A leucine on one strand of the target, a peptidase S1 domain-containing protein from Pseudomonas, meets the starting nanobody in two ways: its backbone hydrogen-bonds to CDR3, while its side chain lies among aromatic and methionine side chains of the binder. All structures and binding effects here are computed, and only experiment could confirm them.

Target: MKKVLSFLVVGLLAANGAHASSHVGQCVFPKTKTLPNGNLSFVRAIDISDQPSPEAAIKPLVSMETYQISAEENGFIRLVTVPDYSLTDPQATAGKIVGWGKFRDFDVQAPRNCN

Starting nanobody: QVQLQESGGGLVQPGGSLRLSCAASGFTVNKYFMSWVRQAPGEGREWVSYIMAGSGLTYYARSVKGRFTIARDNVKNTLYLLMDSLKSDDTAVYYCARRTPGSSDVVMKLHWGQGTQVTVSS

Predicted starting complex, target first:
Amino acid sequence: MKKVLSFLVVGLLAANGAHASSHVGQCVFPKTKTLPNGNLSFVRAIDISDQPSPEAAIKPLVSMETYQISAEENGFIRLVTVPDYSLTDPQATAGKIVGWGKFRDFDVQAPRNCN
Amino acid sequence: QVQLQESGGGLVQPGGSLRLSCAASGFTVNKYFMSWVRQAPGEGREWVSYIMAGSGLTYYARSVKGRFTIARDNVKNTLYLLMDSLKSDDTAVYYCARRTPGSSDVVMKLHWGQGTQVTVSS
């Protein structure tokens, strides 16, 4: 019985593992609010961690930019920089791993490729 | 010199539609984060919508999602806000804004247009 449940759990995890990338590849932008002067700020401070856990926070996010999700685990998303089309070479700053952030601190942008 | 000139505001009945335009000069709209921000009488400024440089990914405030559409025309170098199903709460001065280049700080500074008045009233 335990082996059958473990097999079914492994089967479900494999199917869900294939689906565990439900947000991977999508673009996100930090949740923002409008200040009284009209400028935009984060709704709340966003911690970046080197593991998908709150105890692993290493630095604050200090850049209000679009990021791509490269991995997702336990409500955390691993952020990667995307091409910056305001630059002469949009690829110059793309593809750099930023770290893990809480998914709840980000908005998924309209359904489009990040590239 | 960077300039943003809004137009297309006016008086409209509840449930009506308007298209706001923001003619840009001194830069190319598709290379910048562009946004619409509004200010109702006696209120602070409220962010309405944005469109990302290049990719054209968009986002809308919850209060306008499904009713407003941000768009750009790269040939005319113009940003648009298409407003449908207007309500009295949409009455405000609407500003076009462009991201100021620079800082990786947690605050995005904006370069502003002069604004165009939208009044939704029966």

That leucine is target L40. Numbering runs sequentially along each chain, with no antibody scheme. Each round alters the parent sequence, meaning the best binder design so far.

Round 1 is G54→F/L110→Y. Binder G54 in CDR2 grazes target Y85, and the backbone of L110 in CDR3 hydrogen-bonds to target N39. Predicted affinity falls relative to the parent sequence. The variant has no reliable pose, so its contacts are unknown; either new ring might crowd the interface.

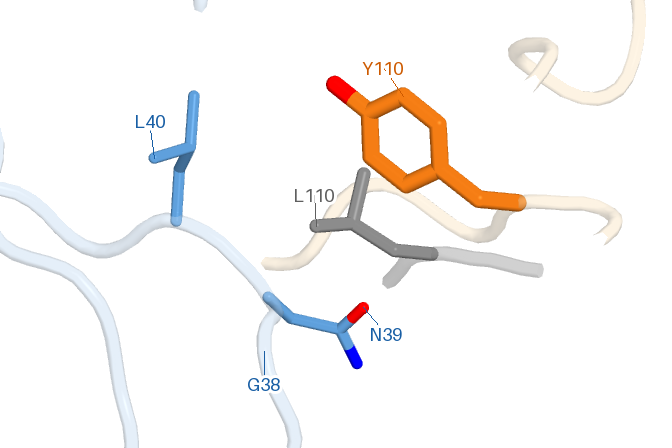
L110→Y beside target G38, N39 and L40, with the old side chain gray, the new one orange and target residues blue. Each close-up shows one of several predicted models, with close polar atoms joined by dashes; the text goes by what most predictions agree on, which may be fewer bonds.

Round 2 is Y50→F/R99→Y. Y50 in CDR2 lies against target F29 and hydrogen-bonds to Q109, while R99 in CDR3 bonds to the target's M64 backbone and forms a salt bridge with E65. In silico, the pair should lower affinity. No dependable pose emerges, but losing the hydroxyl, the guanidinium or both plausibly costs polar bonds.

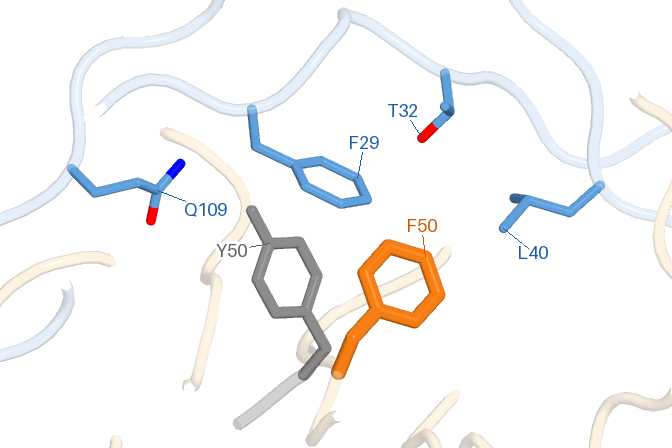
Y50→F with target F29, T32, L40 and Q109.

Round 3, V107→D, replaces a CDR3 valine resting on target L35. The prediction is a worse binder. Its placement is uncertain, though a carboxylate would probably be a poor neighbour for a leucine.

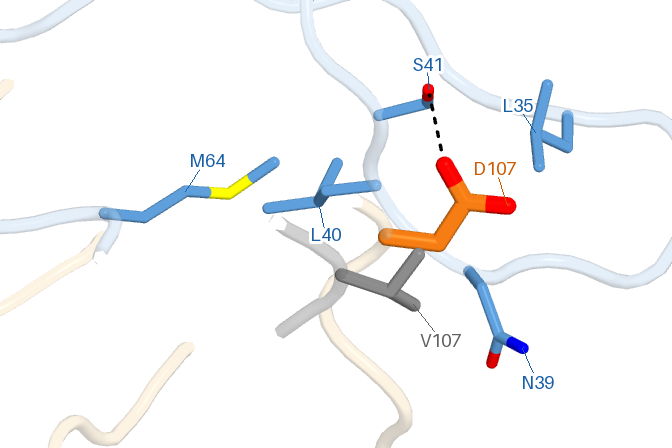
V107→D with target L35, N39 and L40.

Round 4 is L57→I/S104→D. L57 in CDR2 contacts target C27 and Q109, and S104 in CDR3 contacts target S63. The affinity estimate goes down. Without a trustworthy pose, the shifted branch and the added charge both remain suspects.

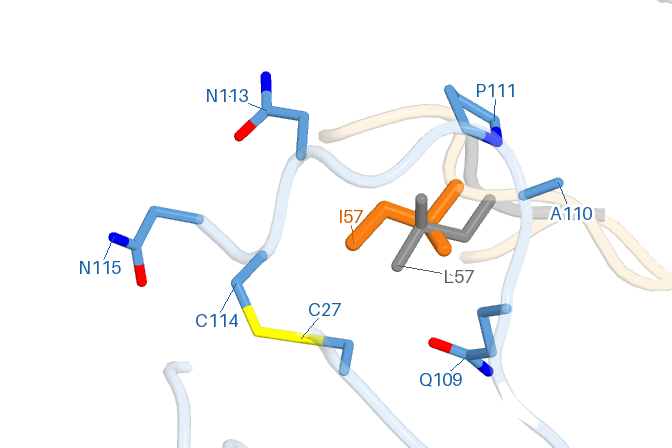
L57→I with target C27, Q109, C114 and N115.

Round 5, M108→L, alters the CDR3 residue that pairs backbones with target L40 and nestles against target L40 and M64. Computed affinity is lower than for the parent sequence. The complex is poorly defined; perhaps branched leucine cannot follow the path of a slender, flexible methionine.

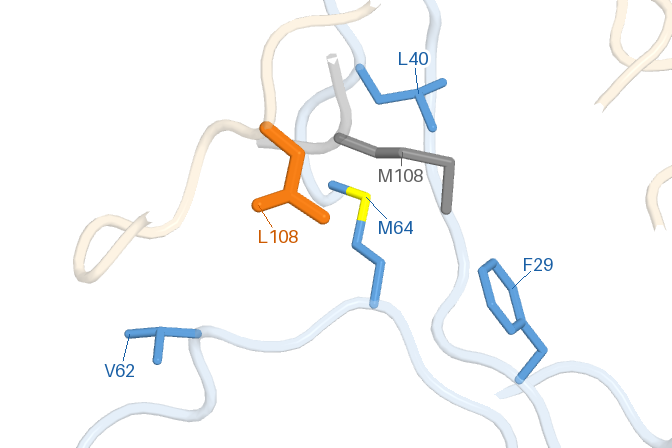
M108→L with target F29, L40, V62 and M64.

Round 6 tries M108→Q in the same spot against target L40 and M64. This is expected to weaken binding, and the pose is again unsettled. Glutamine is unbranched but polar, so the two substitutions suggest that both shape and hydrophobicity matter here.

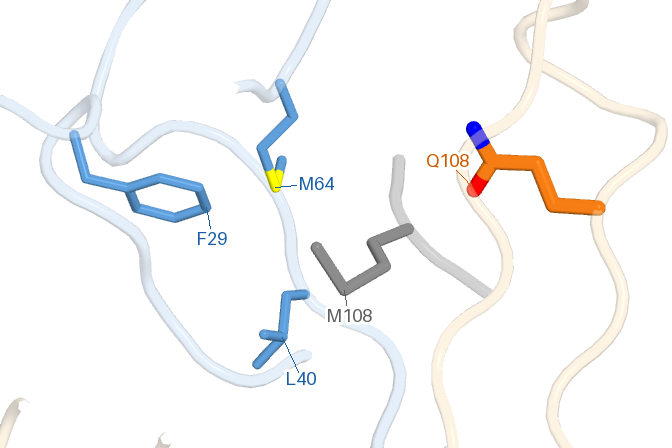
M108→Q laid onto the earlier design's pose, with target F29, L40 and M64.

Round 7 is Y50→W/V107→Y, where the tyrosine meets target F29 and Q109 and the valine meets target L35. It models as a poorer binder, with no convincing placement. Either larger side chain could be hard to accommodate, and tryptophan also lacks the hydroxyl.

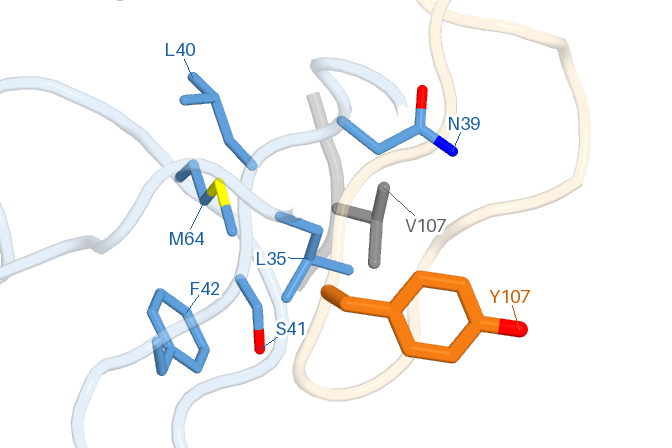
V107→Y with target L35, N39, L40 and F42.

Round 8, K31→M, changes a CDR1 lysine that only brushes target Y85 and S86. Predicted binding drops. The variant cannot be placed with confidence, and such light original contacts do not explain the loss.

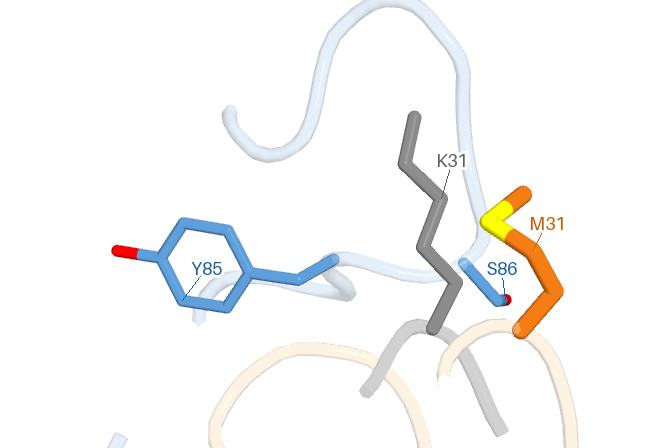
K31→M with target Y85 and S86.

Round 9, A53→M, lengthens a CDR2 side chain sitting against target Y85. Modelled affinity decreases from that of the parent sequence. No firm pose results, but there may be too little room beside this target loop for a long side chain.

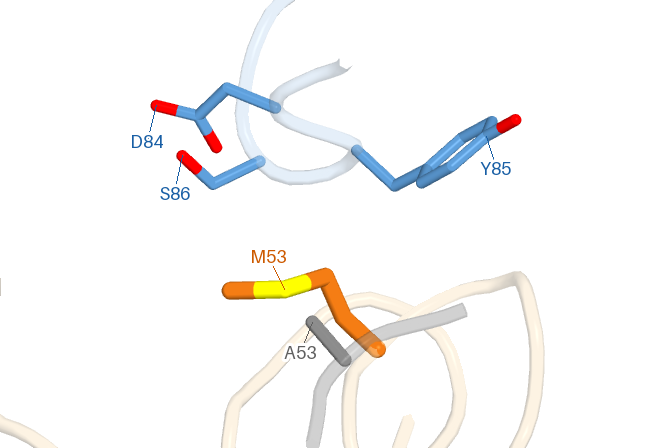
A53→M with target D84, Y85 and S86.

Round 10, V106→N, replaces the CDR3 valine tucked against target F42 and V62. By calculation, affinity should fall. The new contacts are unresolved, although an amide would likely give up water on this nonpolar patch without gaining hydrogen bonds in return.

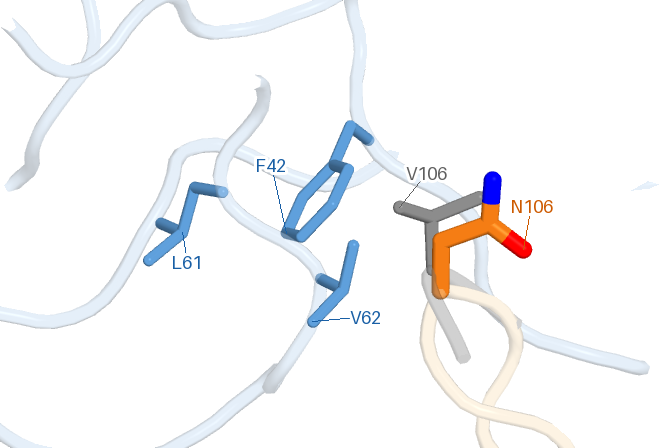
V106→N with target F42, L61 and V62.

Round 11, R99→K, returns to the arginine that engages the target's M64 backbone and E65. The result is a weaker predicted binder with an uncertain pose. Positive charge alone seems insufficient, perhaps because lysine lacks arginine's reach and flat array of hydrogen-bond donors.

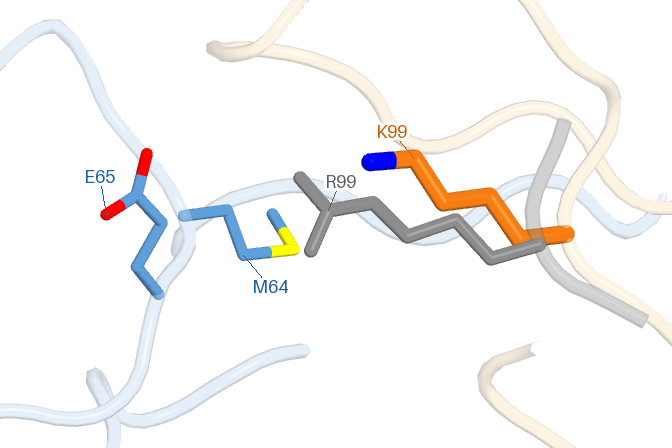
R99→K with target M64 and E65.

Round 12, F33→L, changes the CDR1 ring lying against target F29 and L40. Estimated affinity moves down. No clear pose is available, but leucine is also hydrophobic, so the ring's size or flat face probably counts.

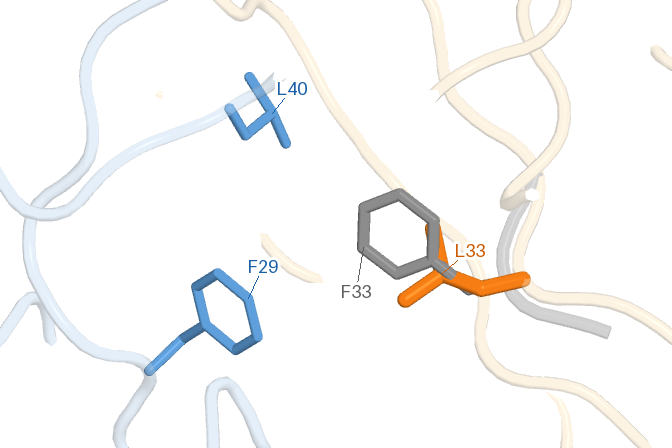
F33→L with target F29 and L40.

Round 13 is M52→A/V106→L. M52 in CDR2 skims target T66 and Q109, while V106 sits on target F42 and V62. Computed affinity falls below that of the parent sequence. The binding geometry is unclear, and either a cavity at binder position 52 or a misfit at 106 could be responsible.

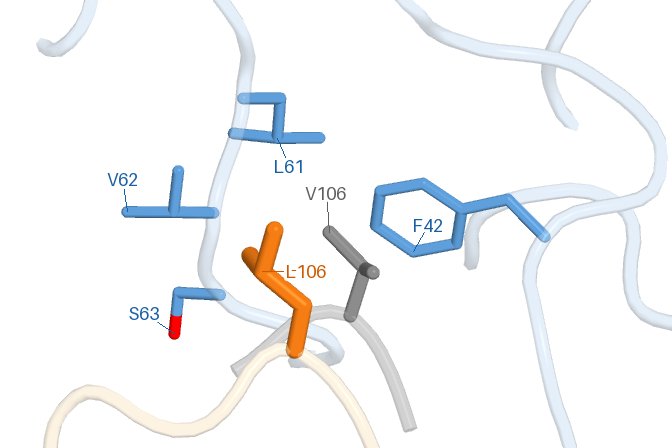
V106→L laid onto the earlier design's pose, with target F42, L61, V62 and S63.

Round 14, V106→F/K109→N, changes that same valine on target F42 and V62, plus a CDR3 lysine alongside target N39. In the model, these should reduce affinity. There is no secure pose to inspect; the ring may be too large, but its effect cannot be separated from losing the lysine.

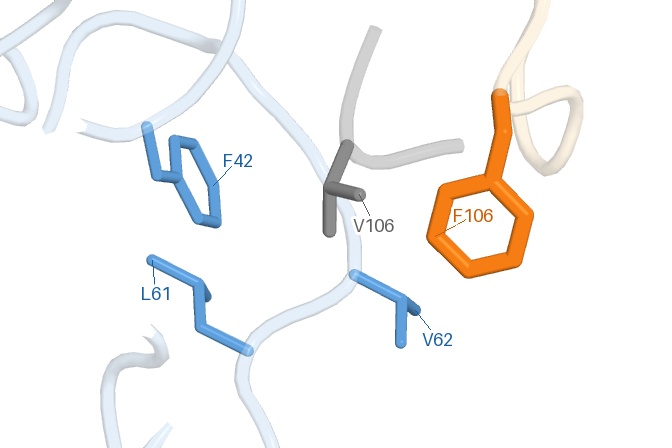
V106→F laid onto the earlier design's pose, with target F42, L61 and V62.

Round 15, P101→S, replaces a CDR3 proline that makes no consistent contact with the target. The prediction is a better binder, and it becomes the parent sequence. Serine has no lasting contact either, but binder M52 now settles against target F29. The effect looks indirect: releasing proline's backbone constraint may let the loops seat differently.

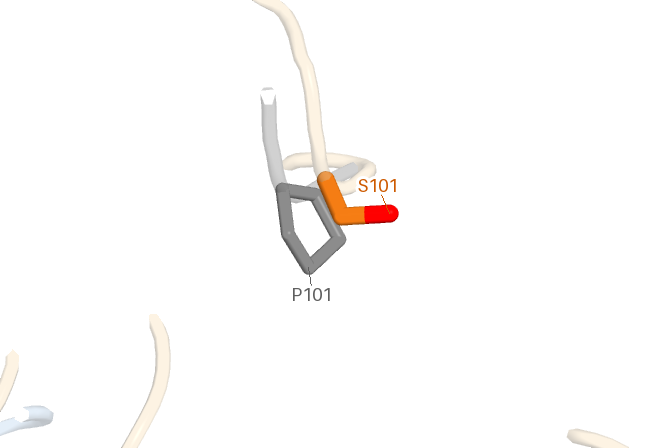
P101→S, with no target residue near enough to be drawn.

Round 16, G56→S, adds a side chain where CDR2 lightly touches target A110. Predicted affinity goes up, and the change is kept. Serine grazes target A110, P111 and N115, while binder L57 loses a contact it has with target P111 in the parent sequence. These contacts hardly explain the gain, though serine might steady the loop.

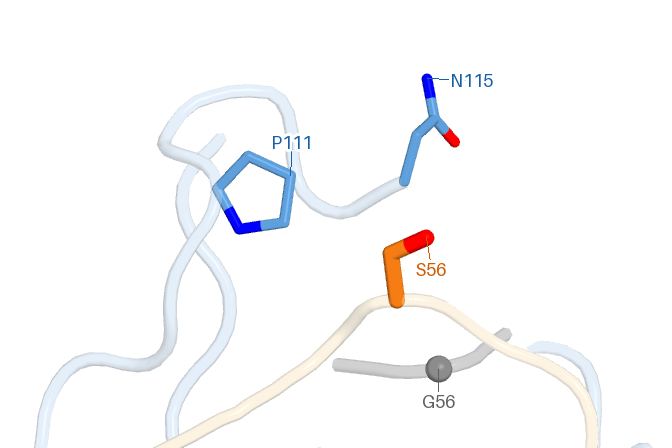
G56→S with target P111 and N115.

Round 17 is A53→P/G102→R. A53 by now rests against target S86, and G102 in CDR3 has no persistent target contact. Modelled affinity rises over the parent sequence, so both changes carry forward. Proline keeps the S86 contact, arginine just reaches target S86 and L87, and binder M108 gains contact with target F29. Either change could reduce loop flexibility, and neither can be credited alone.

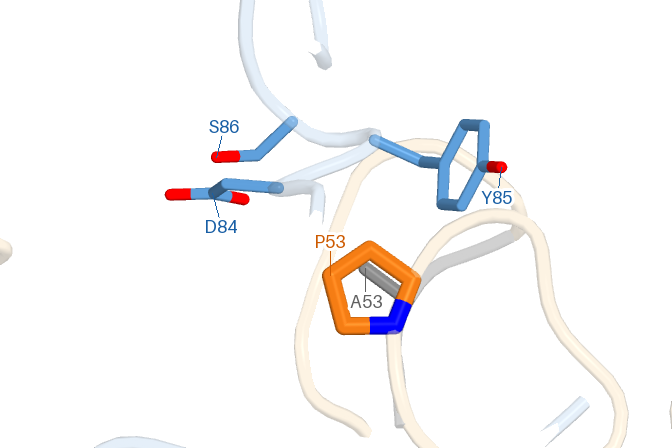
A53→P with target D84, Y85 and S86.

Round 18, V106→I, adds one carbon to the valine against target F42 and V62. In silico, affinity should stay about the same, and the parent sequence keeps valine. Isoleucine holds the same partners, and binder K31 picks up contact with target S86. Both valine and isoleucine are nonpolar and beta-branched, which may explain the tolerance.

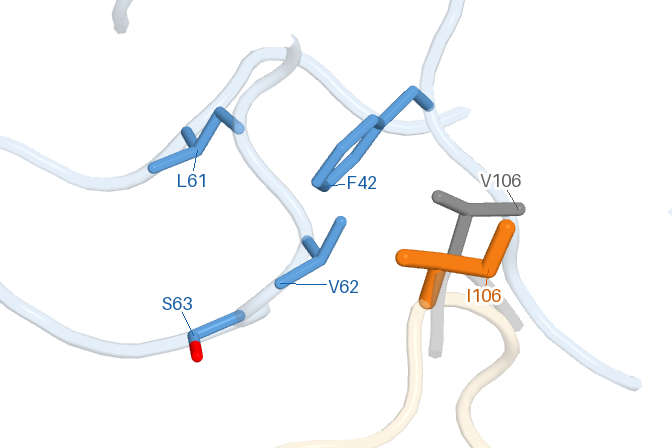
V106→I with target F42, L61, V62 and S63.

The best design overall comes from round 17 and carries A53→P/G56→S/P101→S/G102→R. It is predicted to bind far better than the start, with moderate confidence in the modelled interface.

Final nanobody: QVQLQESGGGLVQPGGSLRLSCAASGFTVNKYFMSWVRQAPGEGREWVSYIMPGSSLTYYARSVKGRFTIARDNVKNTLYLLMDSLKSDDTAVYYCARRTSRSSDVVMKLHWGQGTQVTVSS

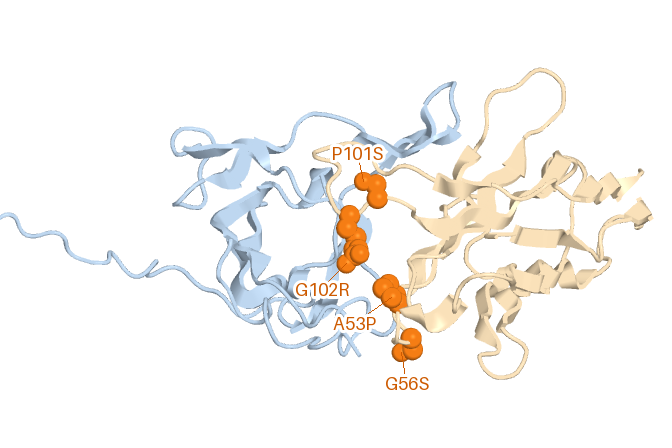
The whole final complex, with the target pale blue, the binder pale orange and side chains that differ from the start as orange spheres.

The predictions favor a binder that covers target F29, L40 and M64 with well-fitted hydrophobic side chains. On the binder, that means methionine at 108 and phenylalanine at 33, supported by W47, Y50 and M52, with valine or isoleucine at 106 for target F42 and V62. Around this core, the backbones of binder R45, T58, M108 and L110 hydrogen-bond to target T34, A110, L40 and N39, respectively. Binder Y50 and Y59 bond to target Q109 and D107, while binder K31, S56 and R99 reach the target backbone at Y85, N115 and M64. Arginine is preferred at 99, although its starting salt bridge is not seen in the final model.

The predicted gains come from the edges and loops of the binder: serine at 56 and 101, and proline at 53 together with arginine at 102. The changes to avoid, by these same predictions, are polar or charged replacements at 106 to 108, leucine at 33 or 108, methionine at 31 or 53, and lysine at 99.